# A nanobody against octopus H/ACA ribonucleoprotein complex subunit 2

Target, H/ACA ribonucleoprotein complex subunit 2 from Octopus, possibly a single domain: MEEDDKTSLWIKKISYVSPIARPLASRKLTKRINKVVKKASKTKSLRKGVREVQKFIRRGEKGLVILAGDISPIDIYSHIPIMCEDNQISYCYVPSKDDLGAACGTIRPVSLVMINKNEAFEELYTELHEEMKTLPVPI

Starting binder, a 117-residue nanobody (VHH): QVQLVESGGGLVQAGDSLRLSCAASGRYSELSEMGWFRQAPGKERERVASIELDGGSTDYADSVKGRFTISRDNAKRTLYLQMNTLKPEDTAVYYCAAVDDYATFYWGQGTQVTVSS

Folding the sequences together gives this model.
Amino acid sequence: MEEDDKTSLWIKKISYVSPIARPLASRKLTKRINKVVKKASKTKSLRKGVREVQKFIRRGEKGLVILAGDISPIDIYSHIPIMCEDNQISYCYVPSKDDLGAACGTIRPVSLVMINKNEAFEELYTELHEEMKTLPVPI
Amino acid sequence: QVQLVESGGGLVQAGDSLRLSCAASGRYSELSEMGWFRQAPGKERERVASIELDGGSTDYADSVKGRFTISRDNAKRTLYLQMNTLKPEDTAVYYCAAVDDYATFYWGQGTQVTVSS
Repeated sequence: MEEDDKTSLWIKKISYVSPIARPLASRKLTKRINKVVKKASKTKSLRKGVREVQKFIRRGEKGLVILAGDISPIDIYSHIPIMCEDNQISYCYVPSKDDLGAACGTIRPVSLVMINKNEAFEELYTELHEEMKTLPVPI
Repeated sequence: QVQLVESGGGLVQAGDSLRLSCAASGRYSELSEMGWFRQAPGKERERVASIELDGGSTDYADSVKGRFTISRDNAKRTLYLQMNTLKPEDTAVYYCAAVDDYATFYWGQGTQVTVSS
């Protein structure tokens, strides 16, 4: 796929993202996130859905939280960023619930995941974590 | 390890119905989910419908709810998509997809559906 075509698809994709879905991952970071999500899913190191992610955060589990930014209404999940901030958990949004679902290995859309660290992808996880720490925290 | 072959596409008039079939072969017992995607020219492939193979739970894109029905026959290893009240915007190549227990996706080669006004 030509670079101009990829840019056009990206622009269309982010046009469906809620303005409050911040911080939003770049196209490059989104590719890295999807790669780590795929590896986490294959090694059972992935929690999916608001109920499961909340449970693990409340238990004191650590990880990286990824939300989909094209969910309507997005305010259903607006408490998750607050929980992450209160528990020093890095988080960000990706543009598409359908793409996040595909990374998780399902045809259905997925709105929210938590990635747990695992030896199988430790280097990728650490690189992702360091990049996510540099994202601006919304006010 | 799973091969998918779609059939049943064609040219129809707006308001008509079509039924797509997808024959699966190979390691069918390892599949957890099957579904249909479509891709119109110049657009991204989009999800149409899915079905869980263990419980039969279905999910549909908003654009096709009430018009399309996904079903399967596990004995024949065949997935179906009944498309009723077709519209010109349903024109696309329709792809059968499957996902195994290891989160690996399998894709068919696609079947063309064209809906004329």

The site centers on the target loop G105, T106, I107, R108 and P109, with surrounding residues that include L9, K13, K42, K48 and D98. Numbering runs sequentially along each chain and follows no antibody scheme. Every structure and outcome here is computed, and none is a laboratory measurement. Each variant is made from the current lead, initially the starting binder, and compared with it.

## The binder's contacts along the target loop

The first variant is E33W, in CDR1. The binder's E33 rests against target T106 and I107, and hydrogen-bonds to T106 and to the backbone of I107 and R108. Predicted binding is much weaker. No reliable pose emerges, probably because a bulky indole cannot accept hydrogen bonds as the carboxylate does.

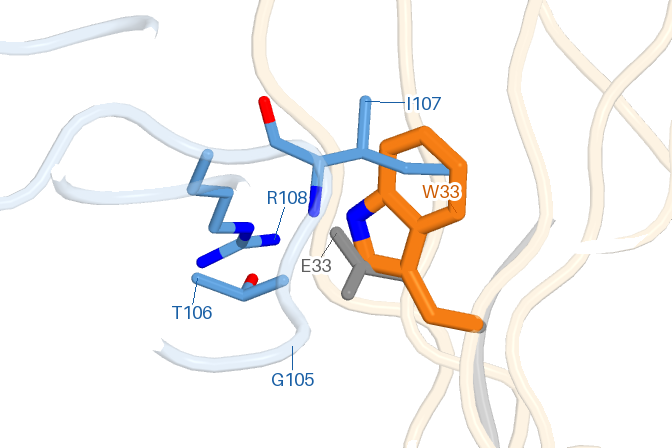
E33W overlaid on the lead's pose near target G105 to R108, with the old side chain gray, the new one orange and target residues blue. In every panel, a dashed line is a polar contact in that particular model; the text follows the consensus of the predictions, so the two can differ.

D59S changes a CDR2 residue that lies against target R108. The substitution is predicted to be harmless but brings no gain, so the lead stays. Serine still touches R108, suggesting that a negative charge is not essential here.

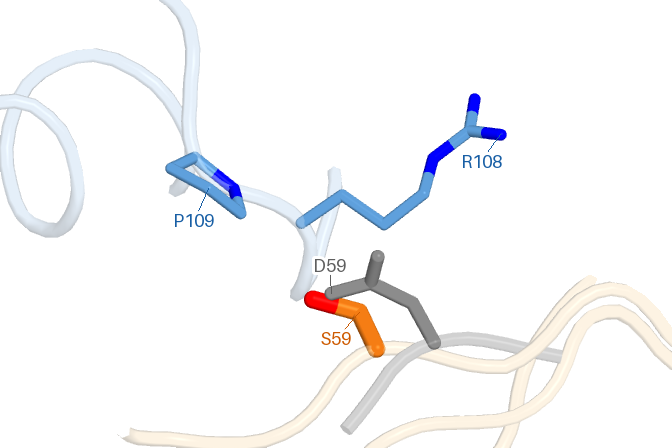
D59S beside target R108 and P109.

E33H puts an imidazole in place of the glutamate that bonds to T106 and the loop backbone. This variant scores far below the lead, and the model cannot place it with confidence. Histidine can form hydrogen bonds, but likely lacks the reach and geometry of glutamate's two oxygens.

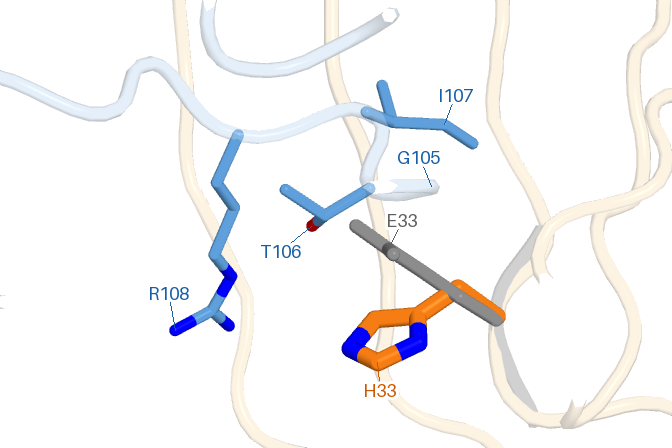
E33H superimposed on the lead's pose, with target G105 to R108.

In CDR3, F105K replaces a ring that sits against target G105 and T106. It is expected to reduce affinity sharply. There is no dependable pose to inspect, but glycine leaves the target backbone exposed, and a flat ring plausibly covers it better than a flexible, charged chain.

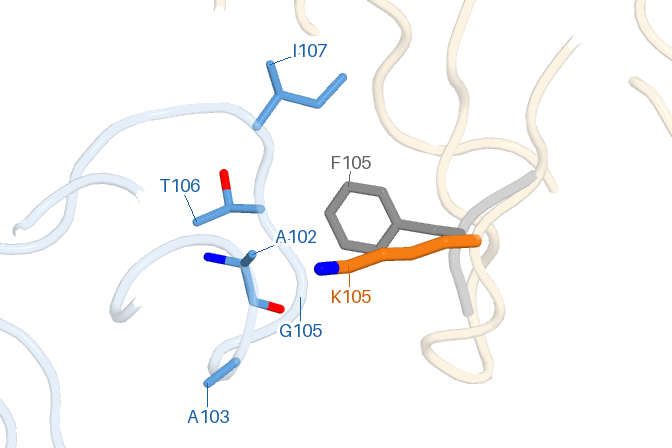
F105K laid onto the lead's pose, with target A102, A103, G105, T106 and I107.

E33P swaps the glutamate facing T106, I107 and R108 for proline. It is predicted to impair binding severely, and the binding mode becomes uncertain. Proline offers no side-chain hydrogen bonds and may also distort the binder's backbone.

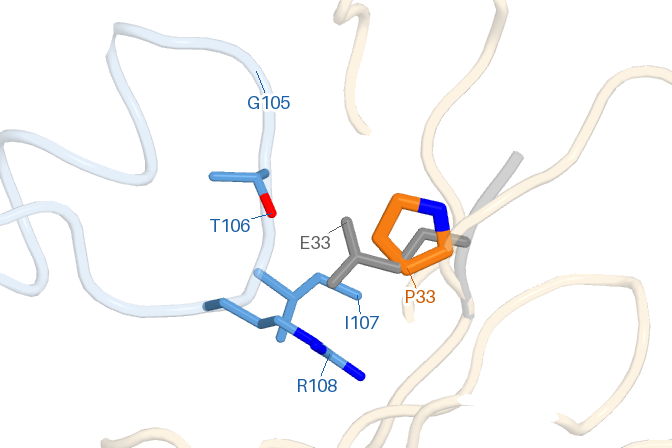
E33P overlaid on the lead's pose beside target G105 to R108.

E33D shortens the same loop-binding side chain by one methylene while keeping its charge. Predicted binding is weaker, though the drop is smaller than with the other replacements. The pose is again unreliable. Charge alone appears insufficient: the carboxylate probably needs glutamate's length to reach the loop.

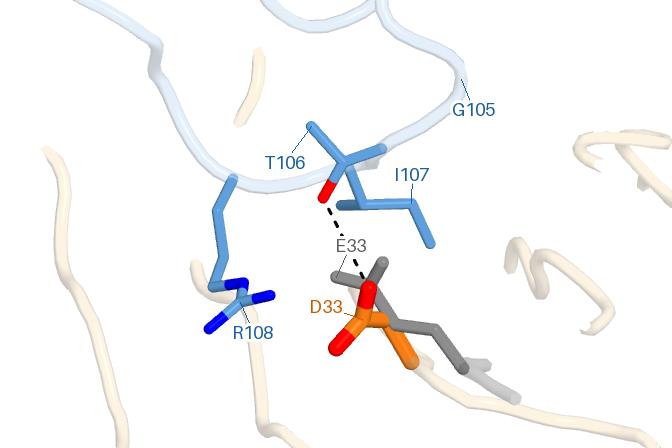
E33D next to target G105 to R108.

D59N turns the acid lying against target R108 into an amide. The variant scores far below the lead and yields no trustworthy pose. Loss of charge is an incomplete explanation, since serine is tolerated, and the contacts leave the difference unexplained.

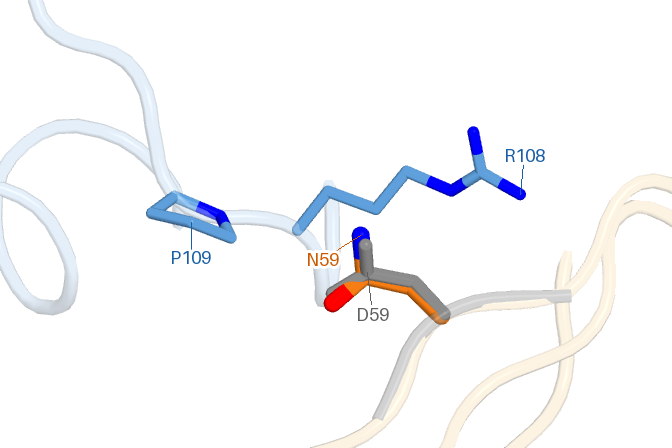
D59N superimposed on the lead's pose, with target R108 and P109.

## CDR2 and CDR3 around target I107

S50Y enlarges a CDR2 serine that touches target I107. Predicted binding is essentially unchanged, and the substitution is not kept. Y50 reaches both I107 and R108, and the binder's F105 picks up I107. Meanwhile, E33 loses its packing on I107 and its bond to the R108 backbone, and D59 no longer rests on R108. The gains and losses may simply cancel.

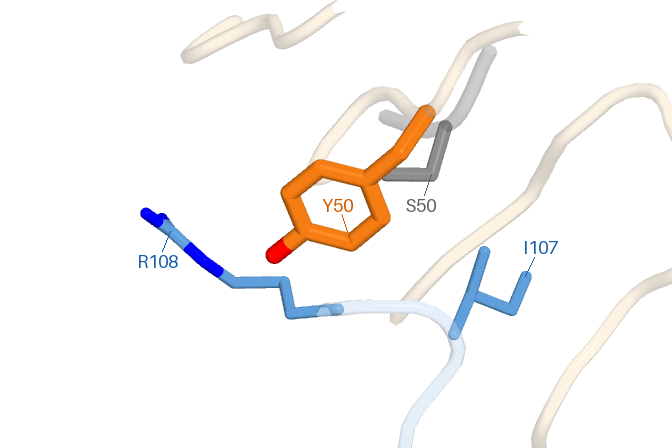
S50Y with target I107 and R108.

S50T adds a methyl group to that same serine beside I107. This is predicted to be very harmful, with no well-defined pose. Overall size is unlikely to be the cause, given that tyrosine fits, but branching close to the backbone may be awkward here.

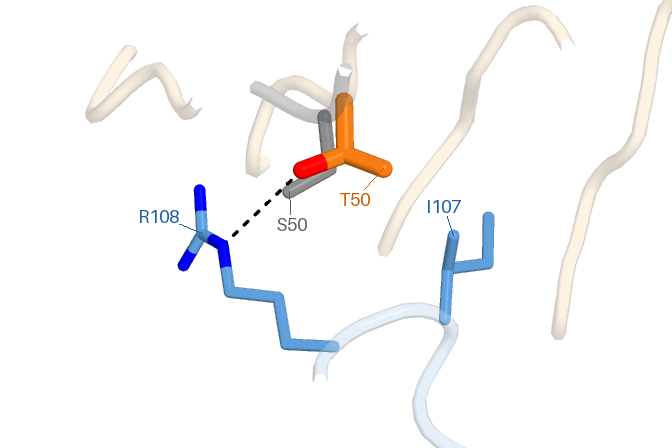
S50T beside target I107 and R108.

V99F alters a CDR3 valine nestled against target G105 and I107. It is expected to reduce affinity greatly. The model finds no convincing placement, perhaps because the ring overfills a space suited to a compact hydrophobic group.

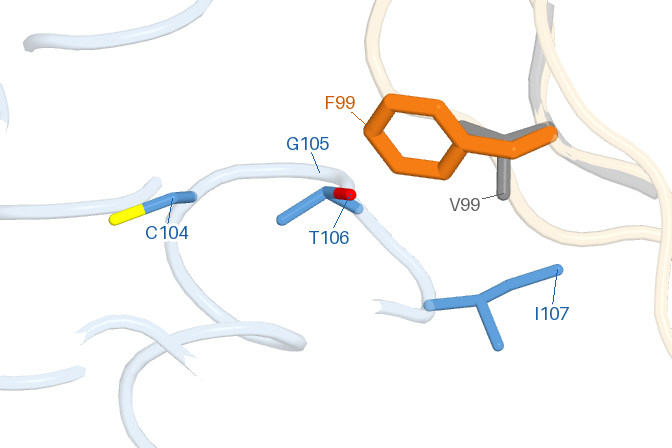
V99F laid onto the lead's pose, with target C104 to I107.

## The K42 flank and the contact with I107

T104N changes a CDR3 threonine that has no consistent contact with the target. Predicted binding is stronger, and this variant becomes the current lead. N104 only grazes target K42. An amide oxygen is a reasonable partner for lysine, but so faint a contact does not establish why the design improves.

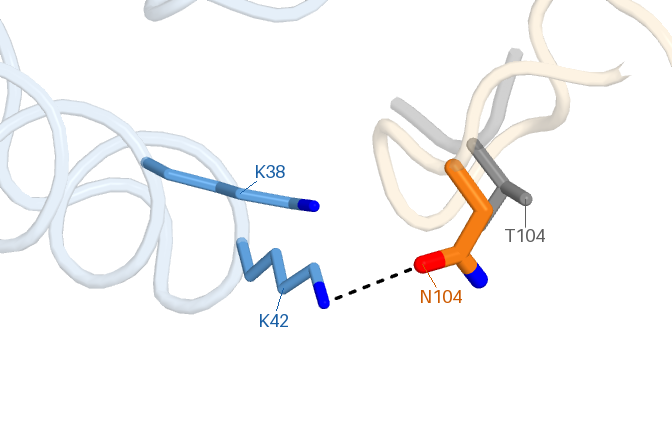
T104N near target K38 and K42.

With N104 in place, S50E introduces an acid where serine touches target I107. The variant scores far below the current lead, and its pose cannot be trusted. Although R108 is nearby, the carboxylate may be poorly accommodated against isoleucine and among the binder's own acidic residues.

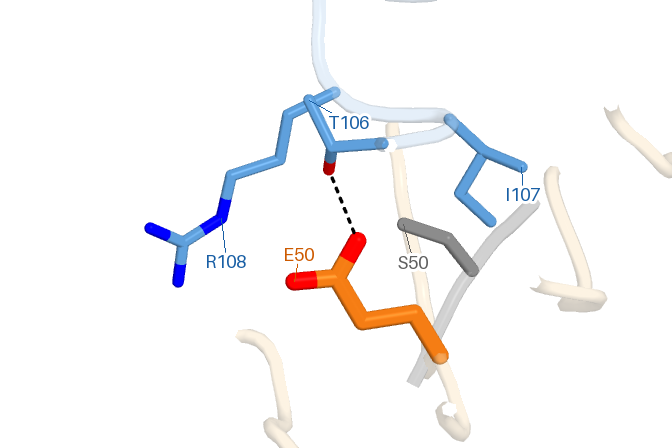
S50E with target T106, I107 and R108.

A103K lengthens a CDR3 alanine that lies against target K42. It is predicted to improve binding and joins T104N in the current lead. K103 keeps the K42 contact and extends to G105, although it also approaches the like charge of target K48. Elsewhere, the binder's R47 gains contact with target D98, while E33 gives up its packing on I107 and its bond to the R108 backbone. The benefit plausibly comes from lysine's long hydrocarbon stem or from the shifted fit, since the nearby lysines offer no charge attraction.

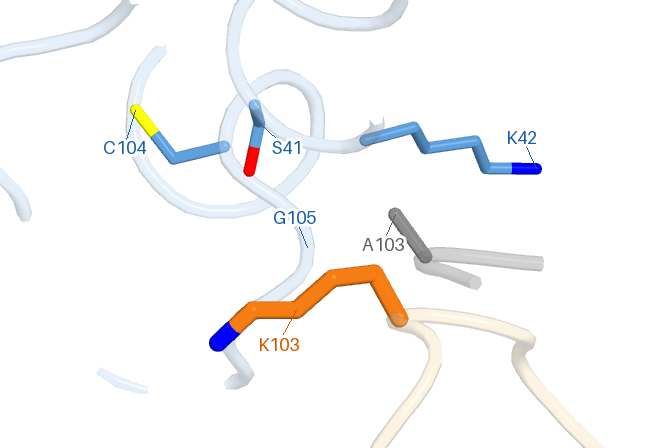
A103K among target S41, K42, C104 and G105.

On this doubly substituted lead, S50N replaces the serine against I107 with an amide. The substitution is expected to reduce affinity. N50 touches R108 as well as I107, so added contact does not guarantee a better design. A partly buried amide without good hydrogen-bond partners could be the cost.

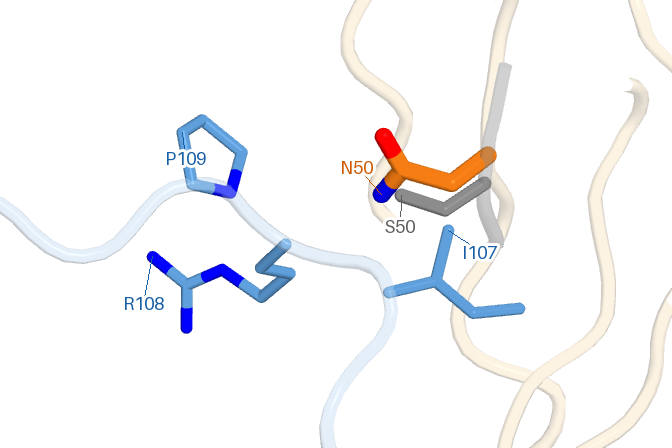
S50N beside target I107, R108 and P109.

S50T is also tested in the presence of K103 and N104, again replacing the serine that touches I107. Predicted binding is weaker, though less drastically than in the starting background. T50 retains the I107 contact, and E33 gains packing on I107 and R108. However, the binder's R47 leaves I107 and nears the like charge of target K97, while N104 loses a hydrogen bond it makes to K42 in the current lead. The extra methyl seems to shift the fit well beyond its own position.

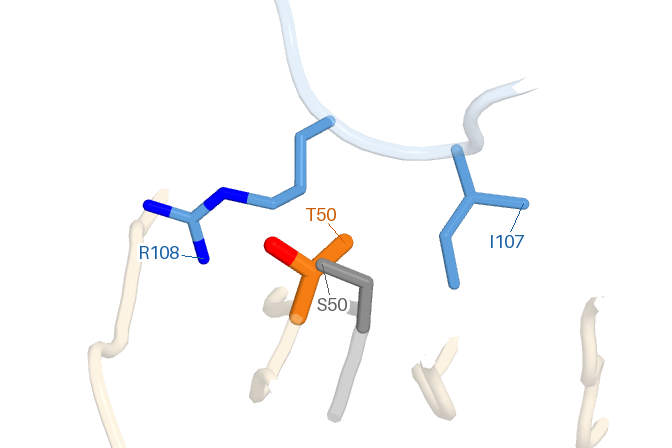
S50T with target I107 and R108.

## The assembled interface

The best design carries A103K+T104N: QVQLVESGGGLVQAGDSLRLSCAASGRYSELSEMGWFRQAPGKERERVASIELDGGSTDYADSVKGRFTISRDNAKRTLYLQMNTLKPEDTAVYYCAAVDDYKNFYWGQGTQVTVSS

Its predicted binding is much stronger than that of the starting binder, and the modelled interface is moderately confident.

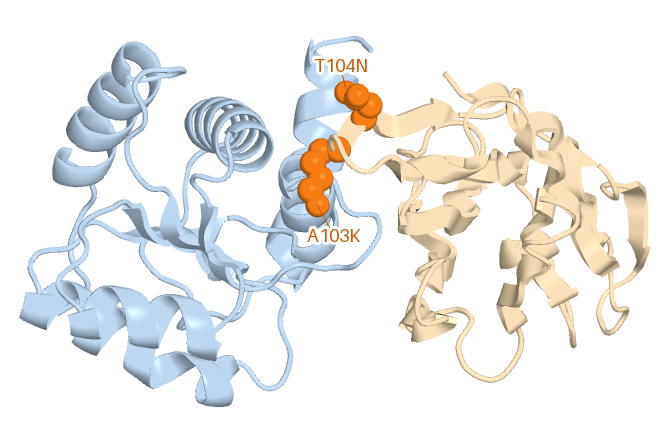
The whole final complex, with the target pale blue, the binder pale orange and the side chains that differ from the start as orange spheres.

The predictions favor a binder that grips the target loop from G105 to P109. Glutamate at binder position 33 hydrogen-bonds to T106 and the I107 backbone, and every replacement tried is predicted to be harmful, even aspartate. A compact hydrophobic residue at 99 sits on I107, and an aromatic ring at 105 covers G105 and T106. At 50, serine suits the contact with I107, and tyrosine does about as well. Target R108 meets the binder's E52 and D59, forming a salt bridge with D59 in the best design, although serine at 59 is tolerated in the starting background.

The framework contributes too: F37 touches I107, R47 rests on I107 and P109 and pairs with target D98, and E44 contacts L9 and pairs with K13. These positions and E52 are not varied, so their importance is inferred from contacts alone.

The predicted gains come from CDR3 beside target K42, with a long lysine side chain at 103 and a hydrogen-bonding amide at 104. The predictions argue against replacing E33, and against phenylalanine at 99, lysine at 105, asparagine at 59, and threonine, asparagine or glutamate at 50.